Q: How does a binder grip a site where greasy and aromatic side chains lie beside acidic loops?

A: It has to cover the nonpolar patches while finding partners for any polar groups it buries. That is the problem Pecanex-like protein poses here for an 85-residue minibinder. Every structure and binding verdict that follows is computed, not measured.

Q: These are the starting sequences.

Target, possibly one domain of the protein: MNLHEPIDIFEATEWYVYLLSLDEYSPHALLGVGEGVGNDAKWQFAVDLTLRCLVSGVWKFSVPNILDELGLTSAEEFCAQLSQFDPFALSEDGEKYWLDSYMVASSVCSSVVSRHLISADGPVFSSGFFEEIDGLFSLSGVAWCEGSLILISS

Binder: QSLRKSNRIQAFLAYLEELGYLYKSGDLDKLADIVYKRPKRLFPDFDDDDVDELLELIVDAFDDLDDDDDTEEAKEEVAEFLEER

Structure prediction before any mutation:
Amino acid sequence: MNLHEPIDIFEATEWYVYLLSLDEYSPHALLGVGEGVGNDAKWQFAVDLTLRCLVSGVWKFSVPNILDELGLTSAEEFCAQLSQFDPFALSEDGEKYWLDSYMVASSVCSSVVSRHLISADGPVFSSGFFEEIDGLFSLSGVAWCEGSLILISS
Amino acid sequence: QSLRKSNRIQAFLAYLEELGYLYKSGDLDKLADIVYKRPKRLFPDFDDDDVDELLELIVDAFDDLDDDDDTEEAKEEVAEFLEER
């Protein structure tokens, strides 16, 4: 029995949505979620949030044609690659997806963050920030209540 | 609403997960490339000497970690450096 901390989906979603409104990040950055979280939980979380944000348009790729360069046609195919390459034992092929594919907040994301940011110290967000983010996911069929839509190859 | 320095520091610290991976895997060229490219947006006042100092600090911080340590000690050292700038 592993004694690992669970991920607080509420707080983690708010933090990473805020984080990508500040700068561009690869999916690998999402592996920093929570102290004491097990590697498989970090991996699955990174896939789950990346999928939701790309499909909903909350995030976009920093390089608009990156999917073409990777030989992919959709965010779902991209996240399928993330699910197949263990980020804690990356091969050169896995690095293309986990490290070399940067994402950034869309203008919609930046607008939502701006409306909910009470204080940059912390940061502190108004109530309803998570719900508005998850509402955008829901419009695209990828709300958190759908669970893990693409399972990691663990 | 303008970014505070502490938020820019936290945003940079989020790169340390990737940098720690690259350090452990021995890909110091890619590590340096990230350190040279990412601070420009978050810390526009940094010149090349500031970035060189930051790179040396990051490499030294990861080199000083014990096998059992996570990246938190490295994050603290980097945060202190960034606060002083």
């Amino acid at each position: 029995m592993n004694l690992h901390e669970p991920i607080d989906i509420f707080e983690a979603t708010e933090w990473y949505v805020y984080l990508l409104s500040l700068d561009e990040y690869s999916p690998h950055a999402l592996l920093g979620v929570g102290e004491g979280v097990g590697n498989d939980a970090k991996w699955q979380f990174a896939v789950d949030l990346t999928l939701r944000c790309l499909v909903s348009g909350v995030w976009k790729f920093s390089v608009p044609n990156i999917l073409d360069e990777l030989g992919l046609t959709s965010a779902e195919e991209f996240c399928a690659q993330l699910s197949q390459f263990d980020p804690f034992a990356l091969s050169e092929d896995g690095e293309k997806y986990w490290l070399d594919s940067y994402m950034v907040a869309s203008s919609v994301c930046s607008s939502v963050v701006s409306r909910h940011l009470i204080s940059a110290d912390g940061p502190v967000f108004s109530s309803g920030f998570f719900e508005e983010i998850d509402g955008l996911f829901s419009l695209s069929g990828v709300a958190w209540c759908e669970g893990s839509l693409i399972l990691i190859s663990s | 609403q303008s970014l505070r320095k502490s938020n820019r520091i936290q945003a940079f610290l989020a790169y340390l997960e990737e940098l720690g991976y690259l350090y452990k895997s021995g890909d110091l060229d890619k590590l340096a490339d990230i350190v040279y490219k990412r601070p420009k947006r978050l810390f526009p006042d940094f010149d090349d000497d500031d970035v060189d100092e930051l790179l040396e600090l990051i490499v030294d911080a990861f080199d000083d970690l014990d096998d059992d340590d996570d990246t938190e000690e490295a994050k603290e050292e980097v945060a202190e450096f960034l606060e002083e700038r």

Binder Q1, in the opening loop, grazes target L117, and A14, in helix 1, packs against target L19 and Y25. Does Q1->L + A14->M strengthen the hold?

A: No, predicted binding gets far weaker than for the starting design, our reference. No reliable pose emerges. Methionine may overfill the space that suits alanine, though the two mutations cannot be separated.

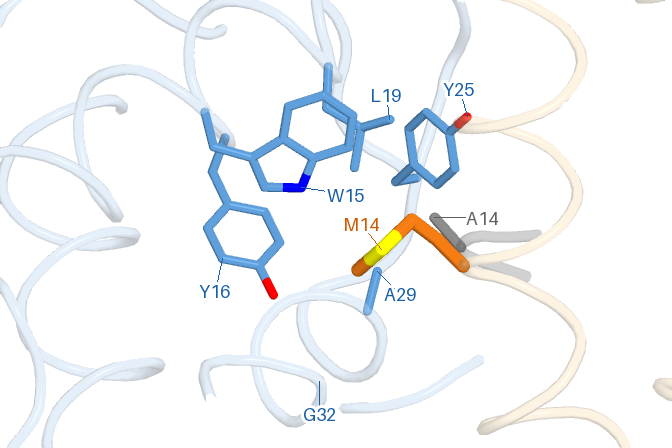
A14->M overlaid on the reference pose near target L19 and Y25, with the old side chain gray, the new orange and target residues blue. These views use one predicted model apiece and draw its polar contacts as dashes; the text goes by what most predictions agree on, which may be fewer bonds.

Q: In helix 1, binder Y15 hydrogen-bonds to target D23 and the E24 backbone and rests on Y25. Binder E18 contacts target L99 and hydrogen-bonds to Y102. How does Y15->W + E18->D change affinity?

A: It is predicted to fall sharply, and the placement becomes uncertain. Tryptophan may be too bulky, or aspartate too short to reach target Y102.

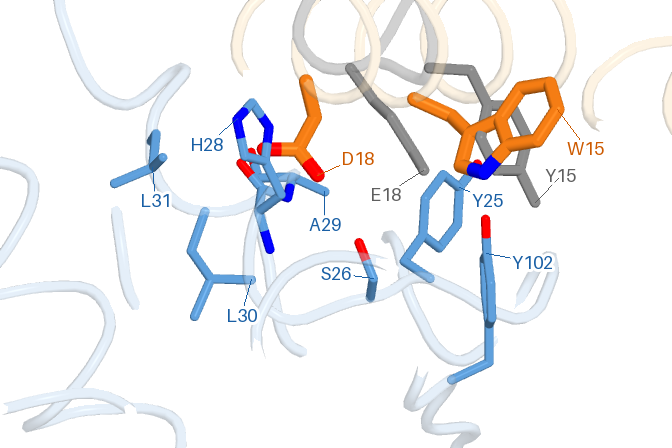
Y15->W + E18->D overlaid on the reference pose near target Y25 and Y102.

Q: Can you tell me whether Q1->E + A14->K improves or worsens binding? These again replace the binder residues by target L117 and against L19 and Y25.

A: It greatly worsens predicted binding, leaving no trustworthy pose. Lysine would bring bulk and charge into a nonpolar contact, a plausible but unisolated cause.

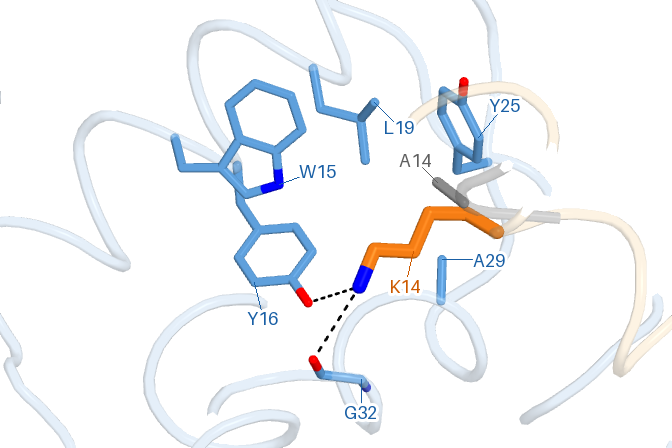
A14->K beside target L19 and Y25.

Q: Binder A11, in helix 1, packs on target L22 and hydrogen-bonds through its backbone to Y25. Binder L42, in helix 2, leans on target D23. Is A11->G + L42->I worth pursuing?

A: No, it is expected to bind worse. Glycine keeps the backbone bond but loses the packing, and isoleucine only brushes target D23. Either loss could loosen the fit.

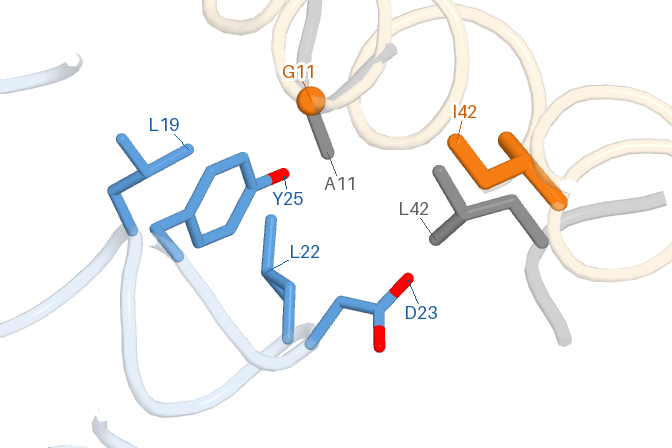
A11->G + L42->I near target L22, D23 and Y25.

Q: If A11->P were made, at that same contact with target L22 and Y25, would you call the binder stronger or weaker?

A: Much weaker in the prediction, with no dependable pose. Proline lacks an amide hydrogen and probably distorts helix 1 where its backbone meets the target.

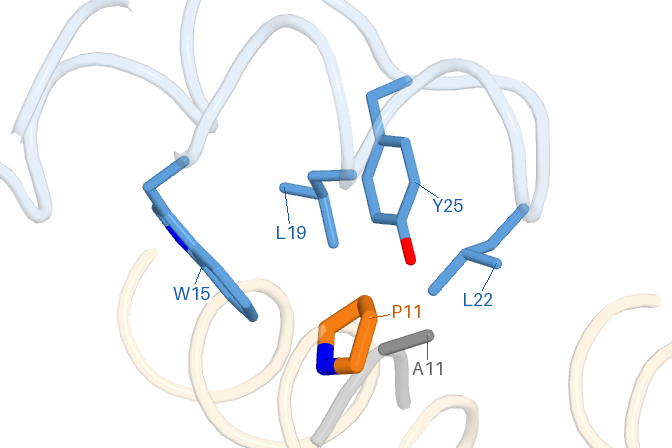
A11->P overlaid on the reference pose near target L22 and Y25.

Q: Binder Y15 engages target D23, E24 and Y25, while E17, on the same helix, lies against target G32. What does Y15->F + E17->D do to the complex?

A: It weakens the modelled complex severely, and the pose is unresolved. Phenylalanine has no hydroxyl to donate a hydrogen bond, and aspartate is shorter and less suited to helices. Either could be responsible.

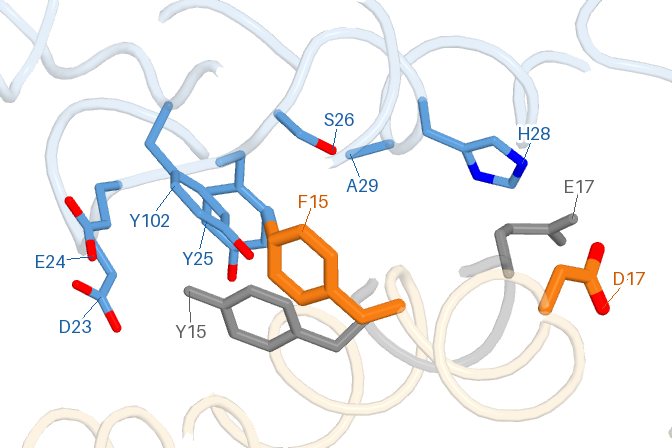
Y15->F + E17->D near target D23, E24, Y25 and H28.

Q: Does E17->Q + L22->Y strengthen the hold? Binder E17 sits on target G32, and binder L22, also in helix 1, just reaches target L99.

A: Yes, predicted binding strengthens, and this candidate becomes the reference. Binder Q17 packs on target H28 and Y22 on target L99, although binder R38 loses contact with target Y102. Removing a negative charge near an acidic target may help, as may the broader ring, but neither is tested alone.

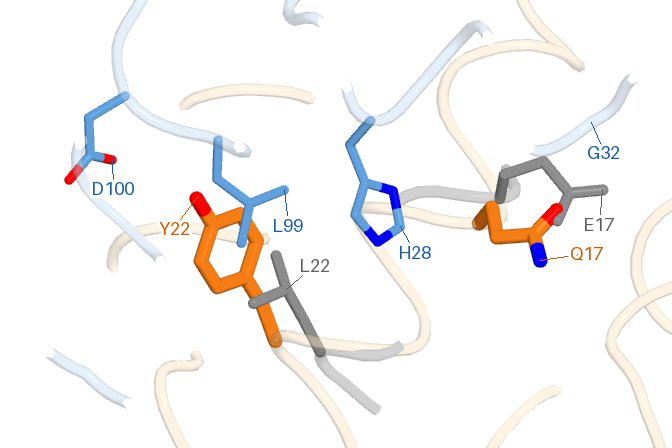
E17->Q + L22->Y near target H28, G32 and L99.

Q: How does Y15->H change affinity, given the tyrosine's bonds to target D23 and the E24 backbone and its packing on Y25?

A: It probably raises it, by the prediction, so H15 joins the reference. Histidine keeps the target D23 bond and Y25 packing but drops the E24 bond. Binder N7 now touches target L22 and Q10 bonds to target Y18, while binder E18 leaves target L99. A smaller ring that still donates a hydrogen bond may let the helix settle better.

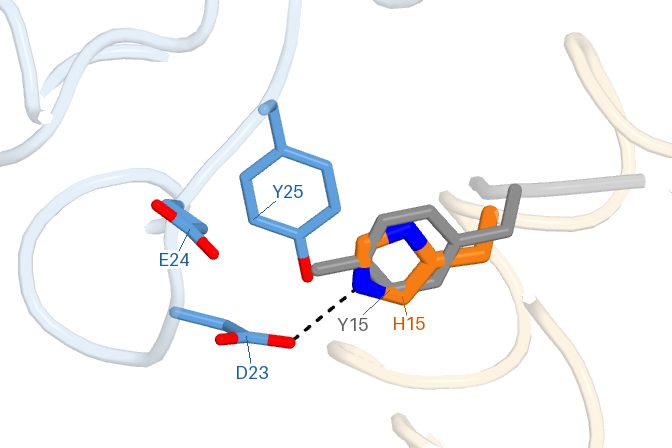
Y15->H beside target D23, E24 and Y25.

Q: Binder L3, in the opening loop, now only skims target L22. Can you tell me whether L3->V improves or worsens binding?

A: It worsens computed binding. Valine packs on target A120 and D121 instead, and binder N7 loses target L22. The shorter side chain may shift this end away from that nonpolar patch.

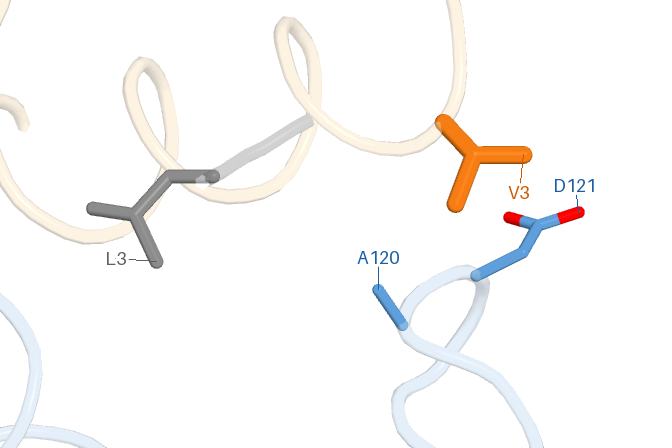
L3->V near target A120 and D121, with the old binder overlaid on the new pose.

Q: Is F12->L + A14->I worth pursuing? In helix 1, binder F12 grazes target Y25, and A14 packs on target L19 and Y25.

A: No, it is predicted to bind far worse. Leucine still grazes target Y25, and isoleucine adds target W15 and A29. Other contacts rearrange, with binder N7 and A11 both losing target L22. The branched side chain may wedge the helix out of place, though losing the phenyl ring could also matter.

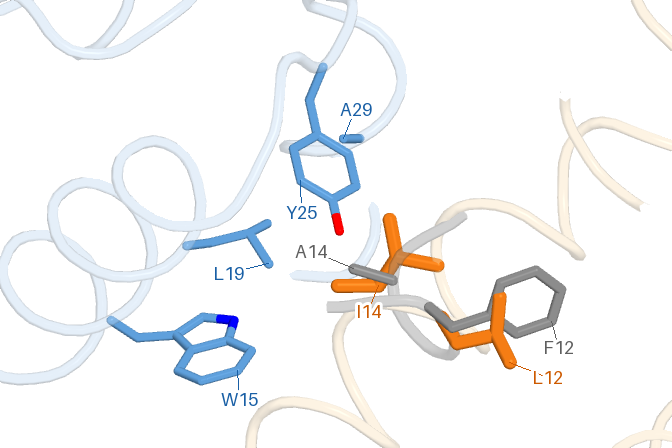
F12->L + A14->I near target W15, L19, Y25 and A29.

Q: In helix 1, binder S6 hydrogen-bonds to target D121, and E18 to target Y102. If S6->R + E18->P were made, would the binder be stronger or weaker?

A: Weaker, as modelled. Arginine only brushes target A120 and D121, proline rests on target H28, and binder L42 loses target D23. Both original hydrogen bonds disappear, and proline probably strains the helix.

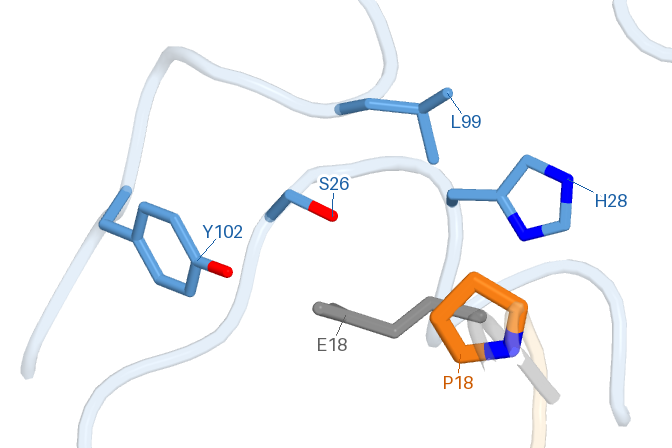
E18->P near target H28, L99 and Y102.

Q: What does S6->R + R41->K do to the complex? Binder S6 bonds to target D121, and R41, in helix 2, forms salt bridges with target D23 and E24.

A: It weakens it in the prediction. R6 gains a salt bridge to target D121, but K41 bridges only to target D23, and binder N7 and Q10 lose target L22 and Y18, respectively. Arginine's broad tip may span neighboring acids better than lysine's, although S6->R could share the blame.

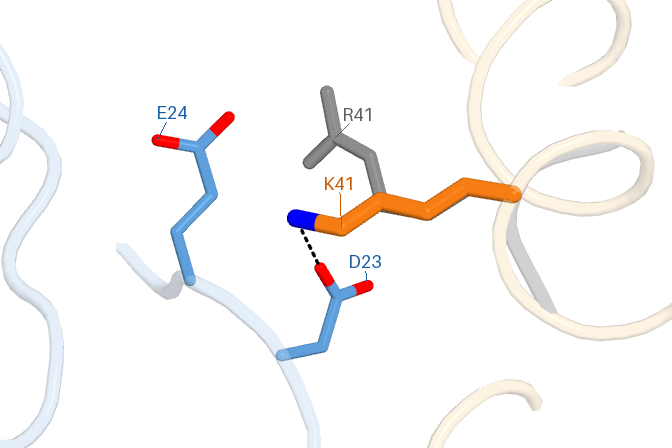
R41->K beside target D23 and E24.

Q: Binder E72, in helix 4, lies near the like-charged target E35. Does E72->K strengthen the hold?

A: No, predicted binding gets far weaker, and no convincing pose remains. Reversing the charge should relieve repulsion, so the contacts do not explain this result.

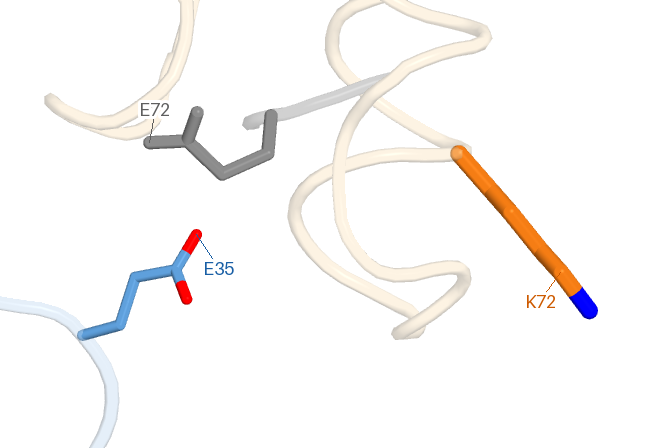
E72->K overlaid on the reference pose near target E35.

Q: Binder S6 bonds to target D121, while R38, in helix 2, bridges to target D23 and E24 and packs on the latter. How does S6->E + R38->K change affinity?

A: Predicted affinity stays about the same, and the reference stands. E6 merely grazes target A120, K38 keeps the target E24 bridge, and binder Y21 gains target H28. Retaining a positive charge there may be enough, or the changes may offset each other.

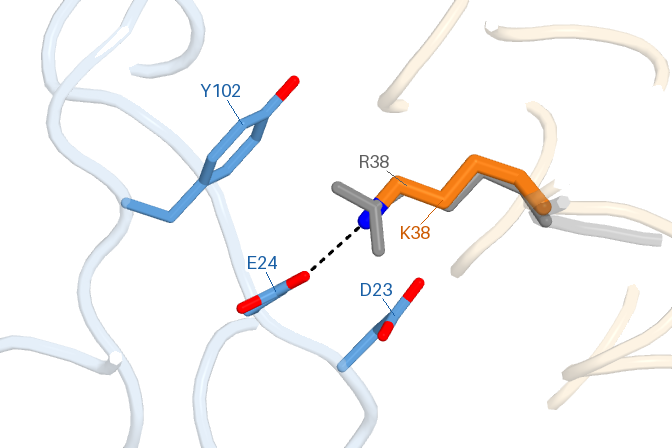
R38->K near target D23, E24 and Y102.

Q: Can you tell me whether E18->Q improves or worsens binding? The binder glutamate hydrogen-bonds to target Y102.

A: It worsens predicted binding. Glutamine keeps that bond, packs on target L99 and bonds to its backbone, while binder N7 loses target L22. Added contacts evidently need not help; a carboxylate at glutamate's reach may be the better partner for target Y102.

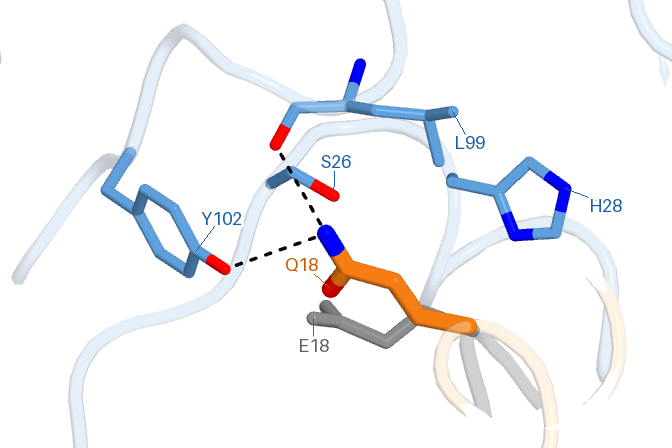
E18->Q near target L99 and Y102.

Q: In helix 1, binder N7 packs on target L22 and Q10 on target W15, and both hydrogen-bond to target Y18. Is N7->Q + Q10->I worth pursuing?

A: Yes, it is predicted to bind better and becomes the reference. Q7 keeps its contacts and adds target A120, while I10 trades its hydrogen bond for packing on target L22 as well as W15. Binder Q17 also regains target H28. Fuller coverage of the nonpolar patch is a likely reason, with credit belonging to the pair.

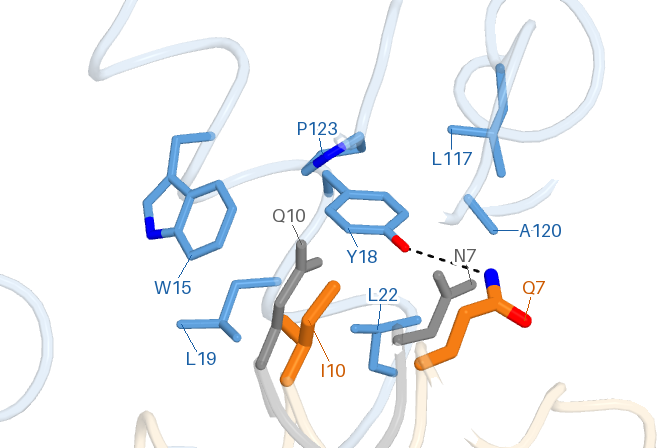
N7->Q + Q10->I near target W15, Y18, L22 and A120.

Q: Which design is best overall?

A: That candidate, carrying N7->Q + Q10->I + Y15->H + E17->Q + L22->Y. Its predicted binding is far better than the start's, with a confidently modelled interface.

Final binder: QSLRKSQRIIAFLAHLQELGYYYKSGDLDKLADIVYKRPKRLFPDFDDDDVDELLELIVDAFDDLDDDDDTEEAKEEVAEFLEER

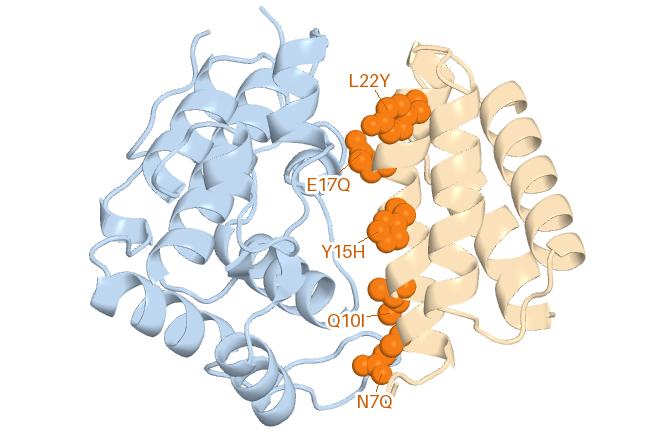
The final complex, with the target pale blue, the binder pale orange and side chains that differ from the start as orange spheres.

Q: What does this target want from a binder?

A: The predictions favor a close-fitting helix 1. Binder A11 and A14 stay small against target L19, L22 and Y25, with L3, Q7 and I10 covering the patch around target W15, Y18 and L22. Binder position 15 suits a compact hydrogen-bonding ring facing target D23, and 18 suits glutamate facing target Y102. Neutral Q17 meets target H28, and aromatic Y21 and Y22 cover target L99. On helix 2, positive side chains at 38 and 41 answer target D23 and E24, with lysine apparently tolerated at 38.

They disfavor proline in helix 1, valine at binder position 3, glutamine at 18 and lysine at 72. Bulk at 14, glycine at 11 and arginine at 6 also look unfavorable, though each appears only alongside another mutation.